The target was RNase H, an enzyme that cleaves the RNA strand of RNA–DNA hybrids.

Target sequence: MTRATVITDASFCDRTKAAGWAAWVRIDGMAEPIKRYGSFSDAVSTSSEAEKKAALNGIWIAAQYGATEILLQSDCLAVVHLIDGTTKKRAPLDQWHRWCASIGILGLDLKSRHVRGHTSKKDARSHVNRWCDKHANKARMGKA

Starting minibinder, 69 residues: MNLKDLSKKEFKEIRKLFRKFLKKAFEKGIDDFQVPAKLFDDFLENLSKSDDFKEVLKKFKKKFKKYLK

This is the structural model for those sequences.
Amino acid sequence: MTRATVITDASFCDRTKAAGWAAWVRIDGMAEPIKRYGSFSDAVSTSSEAEKKAALNGIWIAAQYGATEILLQSDCLAVVHLIDGTTKKRAPLDQWHRWCASIGILGLDLKSRHVRGHTSKKDARSHVNRWCDKHANKARMGKA
Amino acid sequence: MNLKDLSKKEFKEIRKLFRKFLKKAFEKGIDDFQVPAKLFDDFLENLSKSDDFKEVLKKFKKKFKKYLK
């Protein structure tokens, strides 16, 4: 049993449809968090879609580093609802929303927590949220 | 057929295969989950059109090998 905390963010420009994502992953027992960011391979149509895909990327990264229990934290309620829907539909893999079905194959214990974005600049969570925001935006502008 | 029509053994086989594919994709530097998820969506599409799980799984194995080359 390896637990992880995953914090993700996305950046989306409605005019150009350019998008980027960032994931900050803390694996219990590892000294440093895993930090990844990038663009998306397919077009993204909405900010909510970008946030969902960023969350799935963060979950996948955590799983590849050995996590089996994941707490995803997001300020996007659509992400929280996506993860809640996944945890309510267990194995066997059935005809869920396709994103949920793809995550369900991993067989992870997923939980989510809605957190408020754009809060105080002085706590550790706000620092991580700013890191994610900065790098999702950097990734978006690299593909404009 | 649908995923719900599969036996527990067949489910475990798909799960093991997809986990192996995800690991290899990640080792090649792919970290956008929708890339491997699209191959799984293709597998689900093929499964919905067939009654032959083994044949659909065989085709999926071939496709993911080509993708990882």
């Amino acid at each position: 049993m390896t637990r992880a905390t995953v914090i993700t963010d996305a950046s989306f420009c409605d005019r150009t449809k350019a998008a980027g994502w960032a994931a900050w992953v803390r694996i219990d027992g590892m000294a440093e968090p895993i930090k990844r960011y990038g663009s998306f391979s397919d077009a993204v149509s909405t900010s909510s879609e970008a946030e969902k895909k960023a969350a799935l990327n963060g979950i996948w990264i955590a799983a590849q580093y050995g996590a089996t229990e994941i707490l995803l934290q997001s300020d996007c309620l659509a992400v929280v609802h996506l993860i809640d829907g996944t945890t309510k539909k267990r194995a066997p893999l059935d005809q869920w929303h396709r994103w949920c079905a793809s995550i369900g194959i991993l067989g992870l214990d997923l939980k989510s927590r809605h957190v408020r974005g754009h809060t105080s600049k002085k706590d550790a969570r706000s620092h991580v949220n700013r890191w994610c925001d900065k790098h999702a935006n950097k990734a978006r502008m690299g593909k404009a | 057929m649908n995923l719900k029509d599969l036996s527990k053994k067949e489910f475990k086989e798909i799960r093991k295969l997809f986990r192996k594919f995800l690991k290899k994709a990640f080792e090649k530097g792919i970290d956008d989950f929708q890339v491997p998820a699209k191959l799984f969506d293709d597998f689900l599409e093929n499964l919905s059109k067939s009654d032959d799980f083994k044949e659909v799984l065989k085709k999926f194995k071939k496709k993911f090998k080509k993708y990882l080359k």

The site was largely helical. On the target, Leu56, Trp60, Trp99, Ile103, Ile105 and Leu106 offered hydrophobic surface, alongside polar and charged residues such as Arg36, Ser41, Asp42, Asn57 and Gln64. The binder met it with its first two helices and the loop between them. All structures and binding effects were computed, not measured, and could be mistaken. Each trial made substitutions in the running best binder, initially the starting design.

In trial 1, F26R was predicted to leave the binder about equally potent. Phe26, in the first helix, had lain against target Trp60, Ile61, Gln64 and Tyr65, whereas arginine reached only the last two. New contacts between binder Phe21 and target Trp60, and between binder Leu22 and target Ala63, may have offset the losses. The starting design was kept.

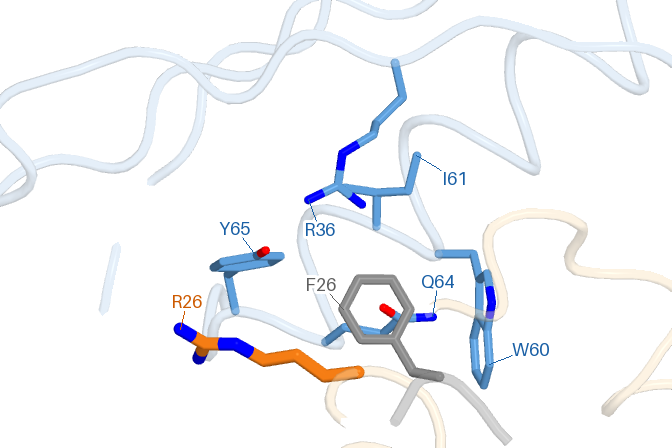
F26R beside target Trp60, Ile61, Gln64 and Tyr65, with the old side chain in gray, the new one in orange and target residues in blue. The close-ups each come from a single predicted structure, whose polar contacts are dashed; the text counts only contacts that most of the models share.

In trial 2, the P36L form performed far worse than the running best in the prediction. Proline and leucine at this second-helix position both touched target Trp60, although binder Ile30 lost its contact with that ring. So small a difference did not explain the large drop.

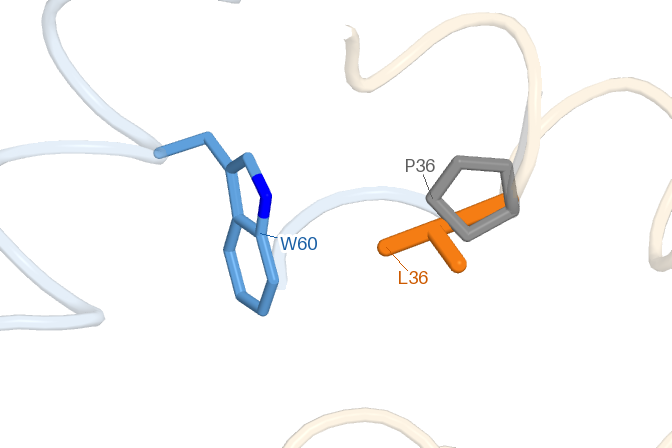
P36L beside target Trp60.

The predicted affinity conferred by K23R, in trial 3, trailed that of the running best. Both side chains only grazed target Gln64 from the first helix, and the charge was unchanged. Binder Phe33 lost contact with target Ser102, but no clear cause emerged.

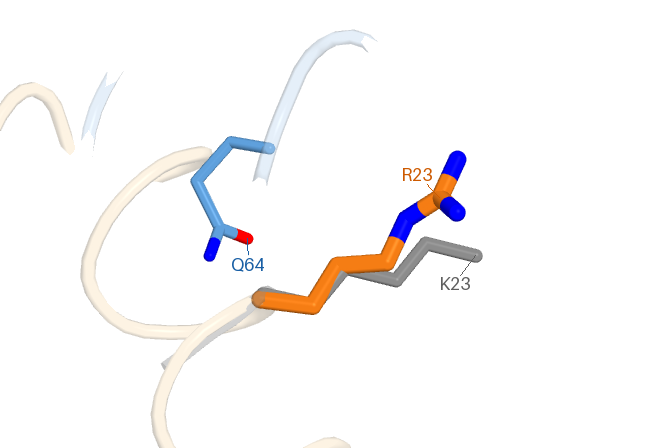
K23R beside target Gln64.

The L22S/F26R variant of trial 4 was predicted to bind more strongly. Leu22, in the first helix, had rested on target Trp60 and Leu106, while serine kept the Trp60 contact and added a hydrogen bond to it. Arg26 again lay along target Gln64 and Tyr65, and the backbone of binder Ile30 gained a hydrogen bond to Gln64. Because F26R alone had been neutral, the small polar serine was the likely source of the gain, at least alongside Arg26. This variant became the running best.

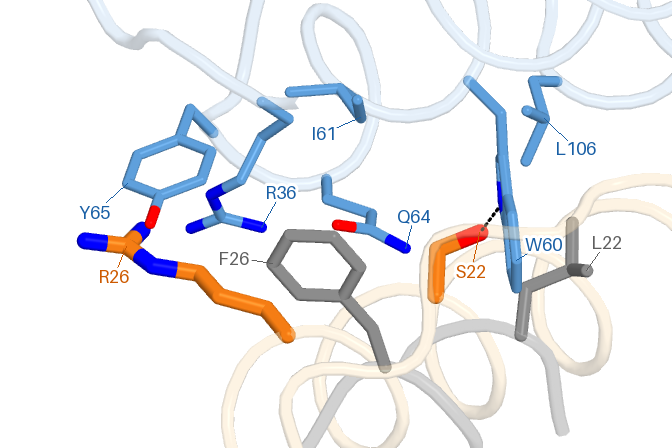
L22S/F26R with target Trp60, Gln64, Tyr65 and Leu106.

Introducing Q34Y/P36F into the second helix, in trial 5, was expected to weaken binding. Tyrosine exchanged the glutamine's hydrogen bond to target Ser41 for one to Asp42 and lost contact with Lys53. Phe36 touched target Leu106 as well as Trp60. Binder Arg19 and Ser22 both lost hydrogen bonds, suggesting that the two added rings disturbed the seating of the first helix.

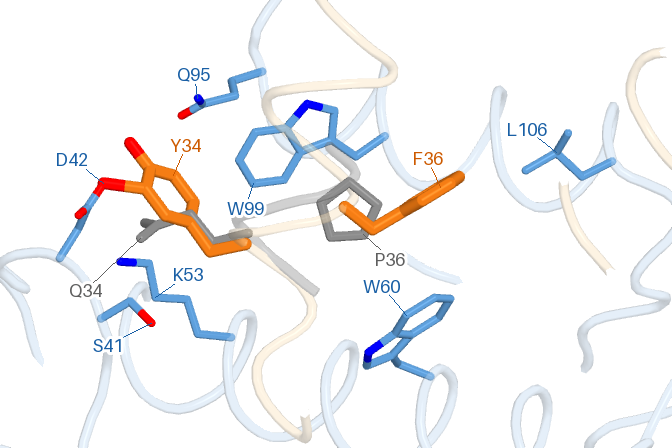
Q34Y/P36F with target Ser41, Asp42, Lys53, Trp60 and Leu106.

The A25L/K38H variant of trial 6 was modelled as binding far less tightly than the running best. Leu25 touched target Trp60 as alanine had, but binder Ser22 and Ile30 lost interactions with that ring, possibly through crowding. In the second helix, the largely uncharged histidine gave up the salt bridge from Lys38 to target Asp42. Either change could have caused the loss.

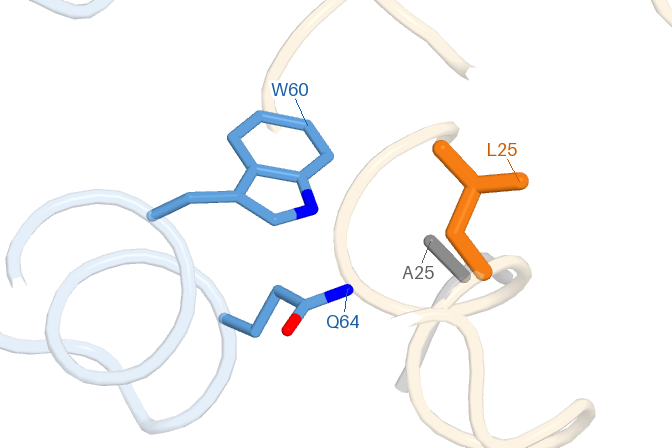
A25L beside target Trp60 and Gln64.

In trial 7, F18L/F40L/D41W was predicted to make the binder less potent. The two phenylalanines, one from each helix, had shared the patch around target Ser102 and Ile105. Leu18 no longer reached Ser102, and Leu40 no longer reached Ile105. Trp41 lay against target Arg98 and Trp99 but could not replace the aspartate's salt bridge to Arg98. Reduced coverage and the lost charge pair were both plausible costs.

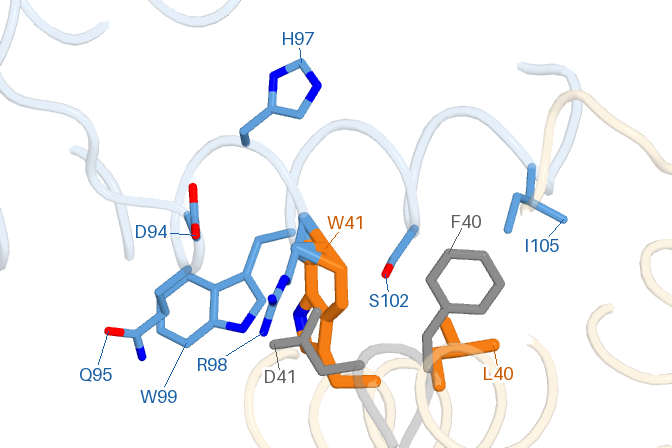
F40L and D41W with target Arg98, Trp99, Ser102 and Ile105.

The F21Y/R26F/K38E form in trial 8 had a far poorer computed performance than the running best. Tyr21, in the first helix, lost the phenylalanine's steady contact with target Trp60. Restoring Phe26 broadened the contacts there, but the backbone hydrogen bond from binder Ile30 to target Gln64 disappeared. Glu38 placed a negative charge near target Asp42, where lysine had formed a salt bridge. Repulsion was a likely contributor, though it was not tested alone.

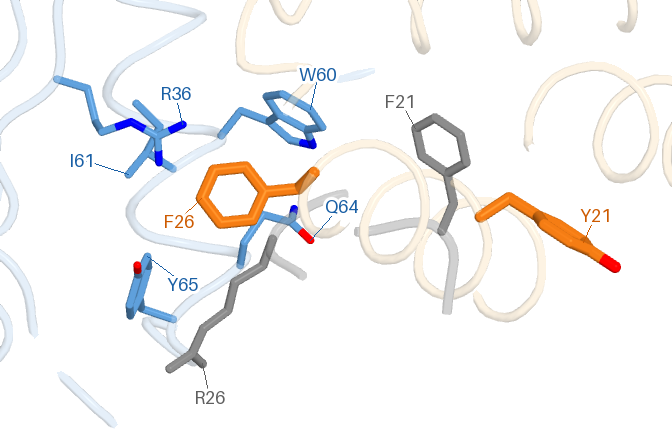
F21Y and R26F with target Arg36, Trp60, Ile61, Gln64 and Tyr65.

The expected affinity with I30L/D32H, in trial 9, fell far below that of the running best. In the binder's loop, Ile30 had touched target Trp60 and made the backbone bond to Gln64, while Asp32 had hydrogen-bonded to target Ser41. The variant could not be placed reliably on the target, so its contacts were unknown. The loop may have depended on the shape or charge of the original residues.

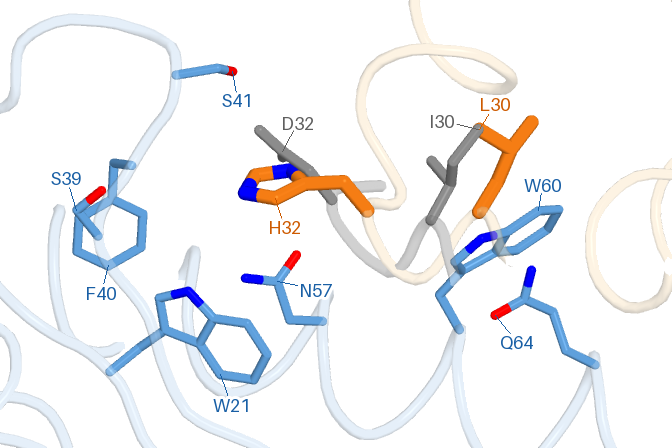
I30L/D32H with target Ser41, Trp60 and Gln64.

The F18I/P36R/F40L variant of trial 10 was predicted to bind much less strongly. It removed both aromatic rings from the patch around target Ser102 and Ile105, and put a charge where proline had met target Trp60. No dependable binding arrangement was found, and these possible costs could not be separated.

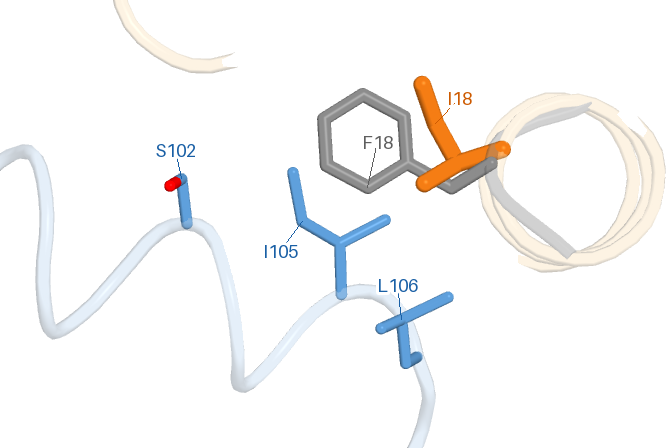
F18I, laid onto the earlier design's pose, with target Ser102, Ile105 and Leu106.

Introducing F33R, in trial 11, was expected to weaken binding greatly. At the start of the second helix, Phe33 had nestled among target Leu56, Trp60, Ser102 and Ile103, with its backbone hydrogen-bonded to Asn57. With arginine, the position of the binder became uncertain. This single change suggested that the ring was an anchor, in a mostly nonpolar hollow ill suited to a charge.

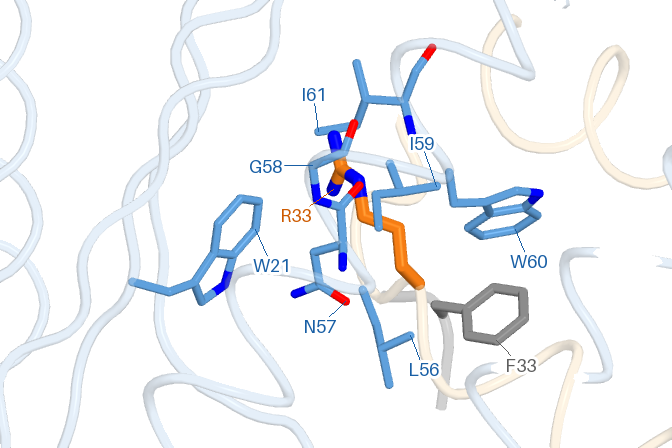
F33R, laid onto the earlier design's pose, with target Leu56, Asn57 and Trp60.

Taken alone in trial 12, I30D gave a variant modelled as binding far less tightly than the running best. Aspartate kept the backbone hydrogen bond to target Gln64 and added one to Trp60, but lost the isoleucine's packing on that ring. It also put a third consecutive acidic residue in the loop. The extra hydrogen bond apparently did not make up for replacing a branched, nonpolar side chain.

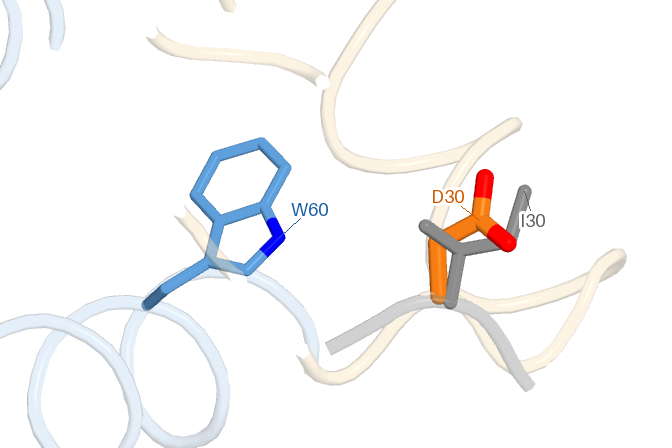
I30D beside target Trp60.

In trial 13, F18Y/F21L was predicted to render the binder far less potent. Tyr18 retained target Leu106 but lost Ser102 and Ile105, and Leu21 scarcely reached target Trp60. Both substitutions thinned the first helix's hydrophobic contacts, a plausible reason for the decline.

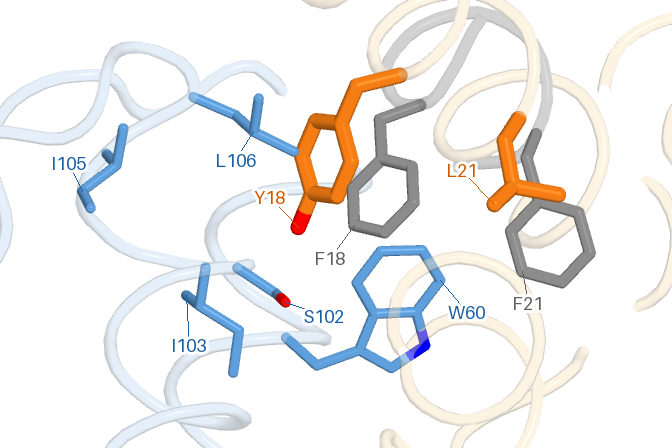
F18Y/F21L with target Trp60, Ser102, Ile105 and Leu106.

In the prediction for trial 14, the A25I/P36F form performed far worse than the running best. Both larger side chains touched target Trp60, and Phe36 also reached target Ser102 and Leu106. However, binder Phe21 and Ile30 lost contact with Trp60, so the added bulk may have displaced existing packing.

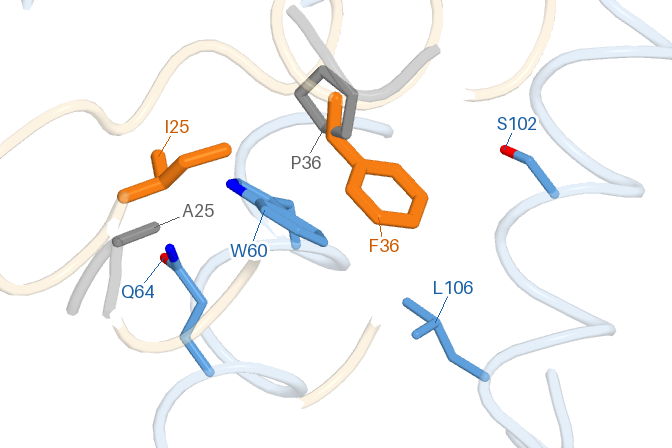
A25I/P36F with target Trp60, Gln64, Ser102 and Leu106.

The predicted affinity conferred by Q34K, in trial 15, exceeded that of the running best. Glutamine had hydrogen-bonded to target Ser41 and touched Asp42, Lys53 and Trp99. Lysine contacted only Asp42, but formed a salt bridge with it, and this charge pairing probably helped. The gain came despite the loss of binder Ser22's hydrogen bond and Ile30's packing, both with target Trp60, so neither appeared indispensable. Q34K joined L22S/F26R in the running best.

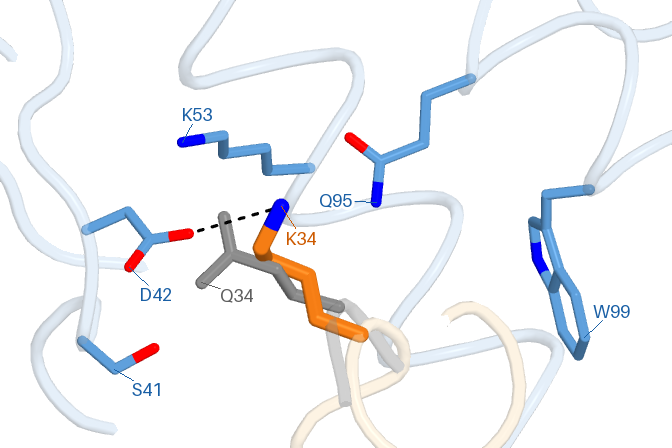
Q34K with target Ser41, Asp42, Lys53 and Trp99.

The S22V/I30F/D41N variant of trial 16 was computed to bind much less strongly. Valine extended the serine's contact with target Trp60 to Ala63, Gln64 and Leu106, and Phe30 preserved the loop's backbone hydrogen bonds. Neutral Asn41 still touched target Arg98 but lost the salt bridge, and binder Phe40 left target Ile105. The wider packing at position 22 apparently did not compensate, though no single cause was isolated.

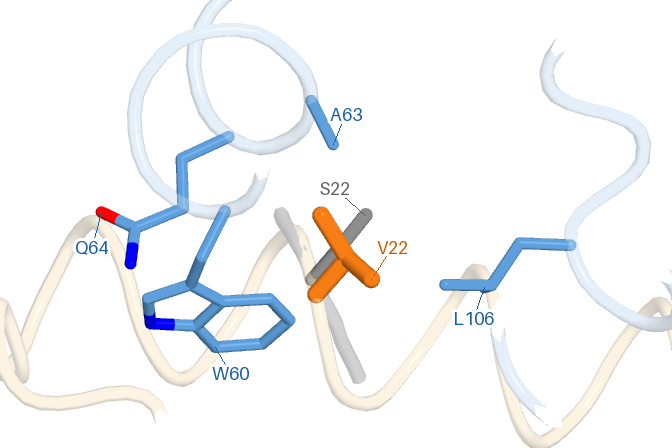
S22V with target Trp60, Ala63, Gln64 and Leu106.

Introducing R19L/A37L, in trial 17, was expected to weaken binding sharply. Leu19, in the first helix, kept contact with target Leu106 but lacked the arginine's hydrogen bond to its backbone. In the second helix, Ala37 had touched target Trp99, and leucine additionally reached Gln95 and Arg98. The lost bond, or a nonpolar group set against these polar neighbors, may have contributed.

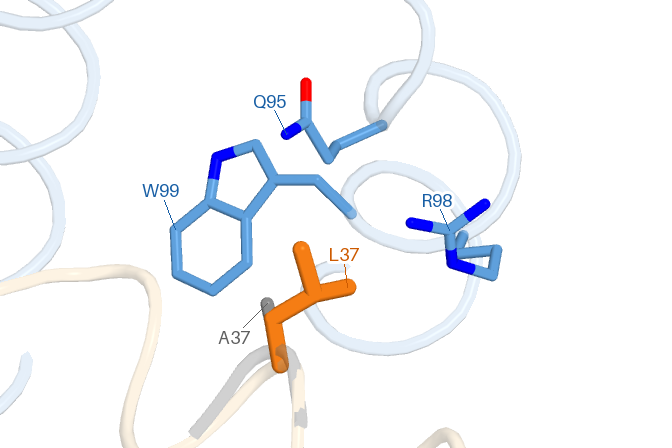
A37L with target Gln95, Arg98 and Trp99.

The K34A/P36L/A37L variant of trial 18 was predicted to bind more tightly than the running best. Ala34 gave up the salt bridge to target Asp42 and rested on Trp99, while Leu36 kept the proline's contact with target Trp60. Leu37 now lay among target Leu56, Trp99 and Ile103, a more hydrophobic setting than in trial 17. In the first helix, binder Phe18 gained target Trp60 and Ala63, and binder Arg19 lost its contacts with target Leu106. Since P36L had fared poorly alone and A37L with R19L, the gain probably reflected joint repacking in this background. All three were carried forward.

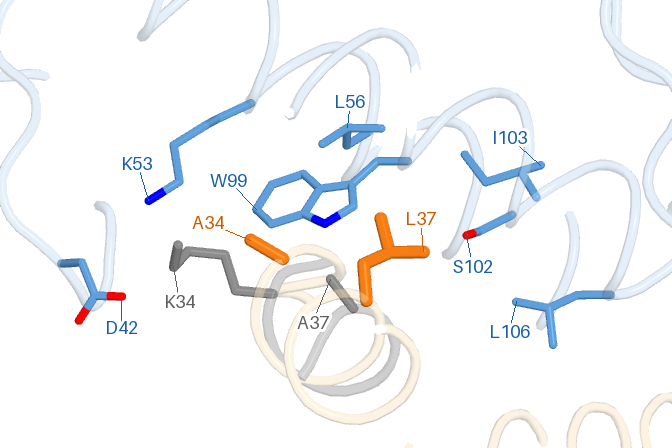
K34A and A37L with target Asp42, Leu56, Trp99 and Ile103.

This variant was the overall best. It differed from the start by L22S/F26R/Q34A/P36L/A37L and was predicted to bind far better, with a confidently modelled interface.

Final sequence: MNLKDLSKKEFKEIRKLFRKFSKKAREKGIDDFAVLLKLFDDFLENLSKSDDFKEVLKKFKKKFKKYLK

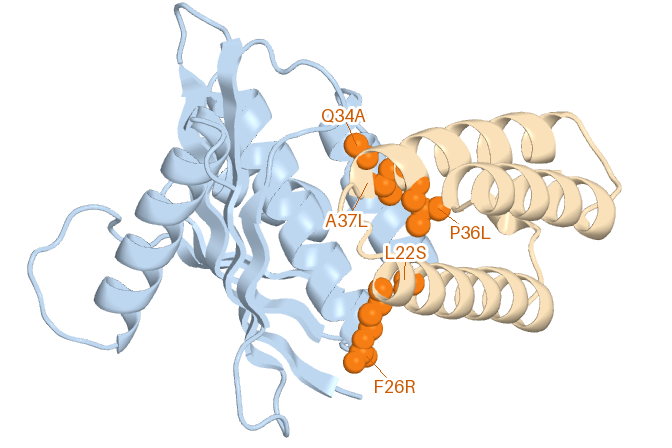
The final complex, with the target in pale blue, the binder in pale orange and the side chains that differ from the start as orange spheres.

Overall, the predictions favored close hydrophobic packing around target Trp60 and its neighbors. Binder Phe33 had the clearest support as an anchor among target Leu56, Trp60 and Ile103. Phenylalanines at binder positions 18 and 40 covered the region around target Leu106, and every variant replacing them fared worse, although always with other changes. Near target Trp60, the preferred binder residues were a small polar Ser22, a small Ala25 and Ile30 in the loop. Leucines at 36 and 37 were favored when introduced together with Ala34, Leu37 packing against target Trp99 and Ile103.

Around this core, the predictions favored complementary polar groups, with binder Asp31 paired with target Arg36, binder Asp32 with target Ser41, and binder Lys38 with target Asp42. Binder Arg26 lay along target Gln64 and Tyr65, and binder Asp41 had a polar partner in target Arg98 or, finally, Trp99. Lysine at binder position 34 helped before the repacking but was not required afterward. The predictions argued against a charge at binder position 30 or 33 and, less directly, against extra bulk at 25, an aromatic ring at 36 and an acidic side chain facing target Asp42.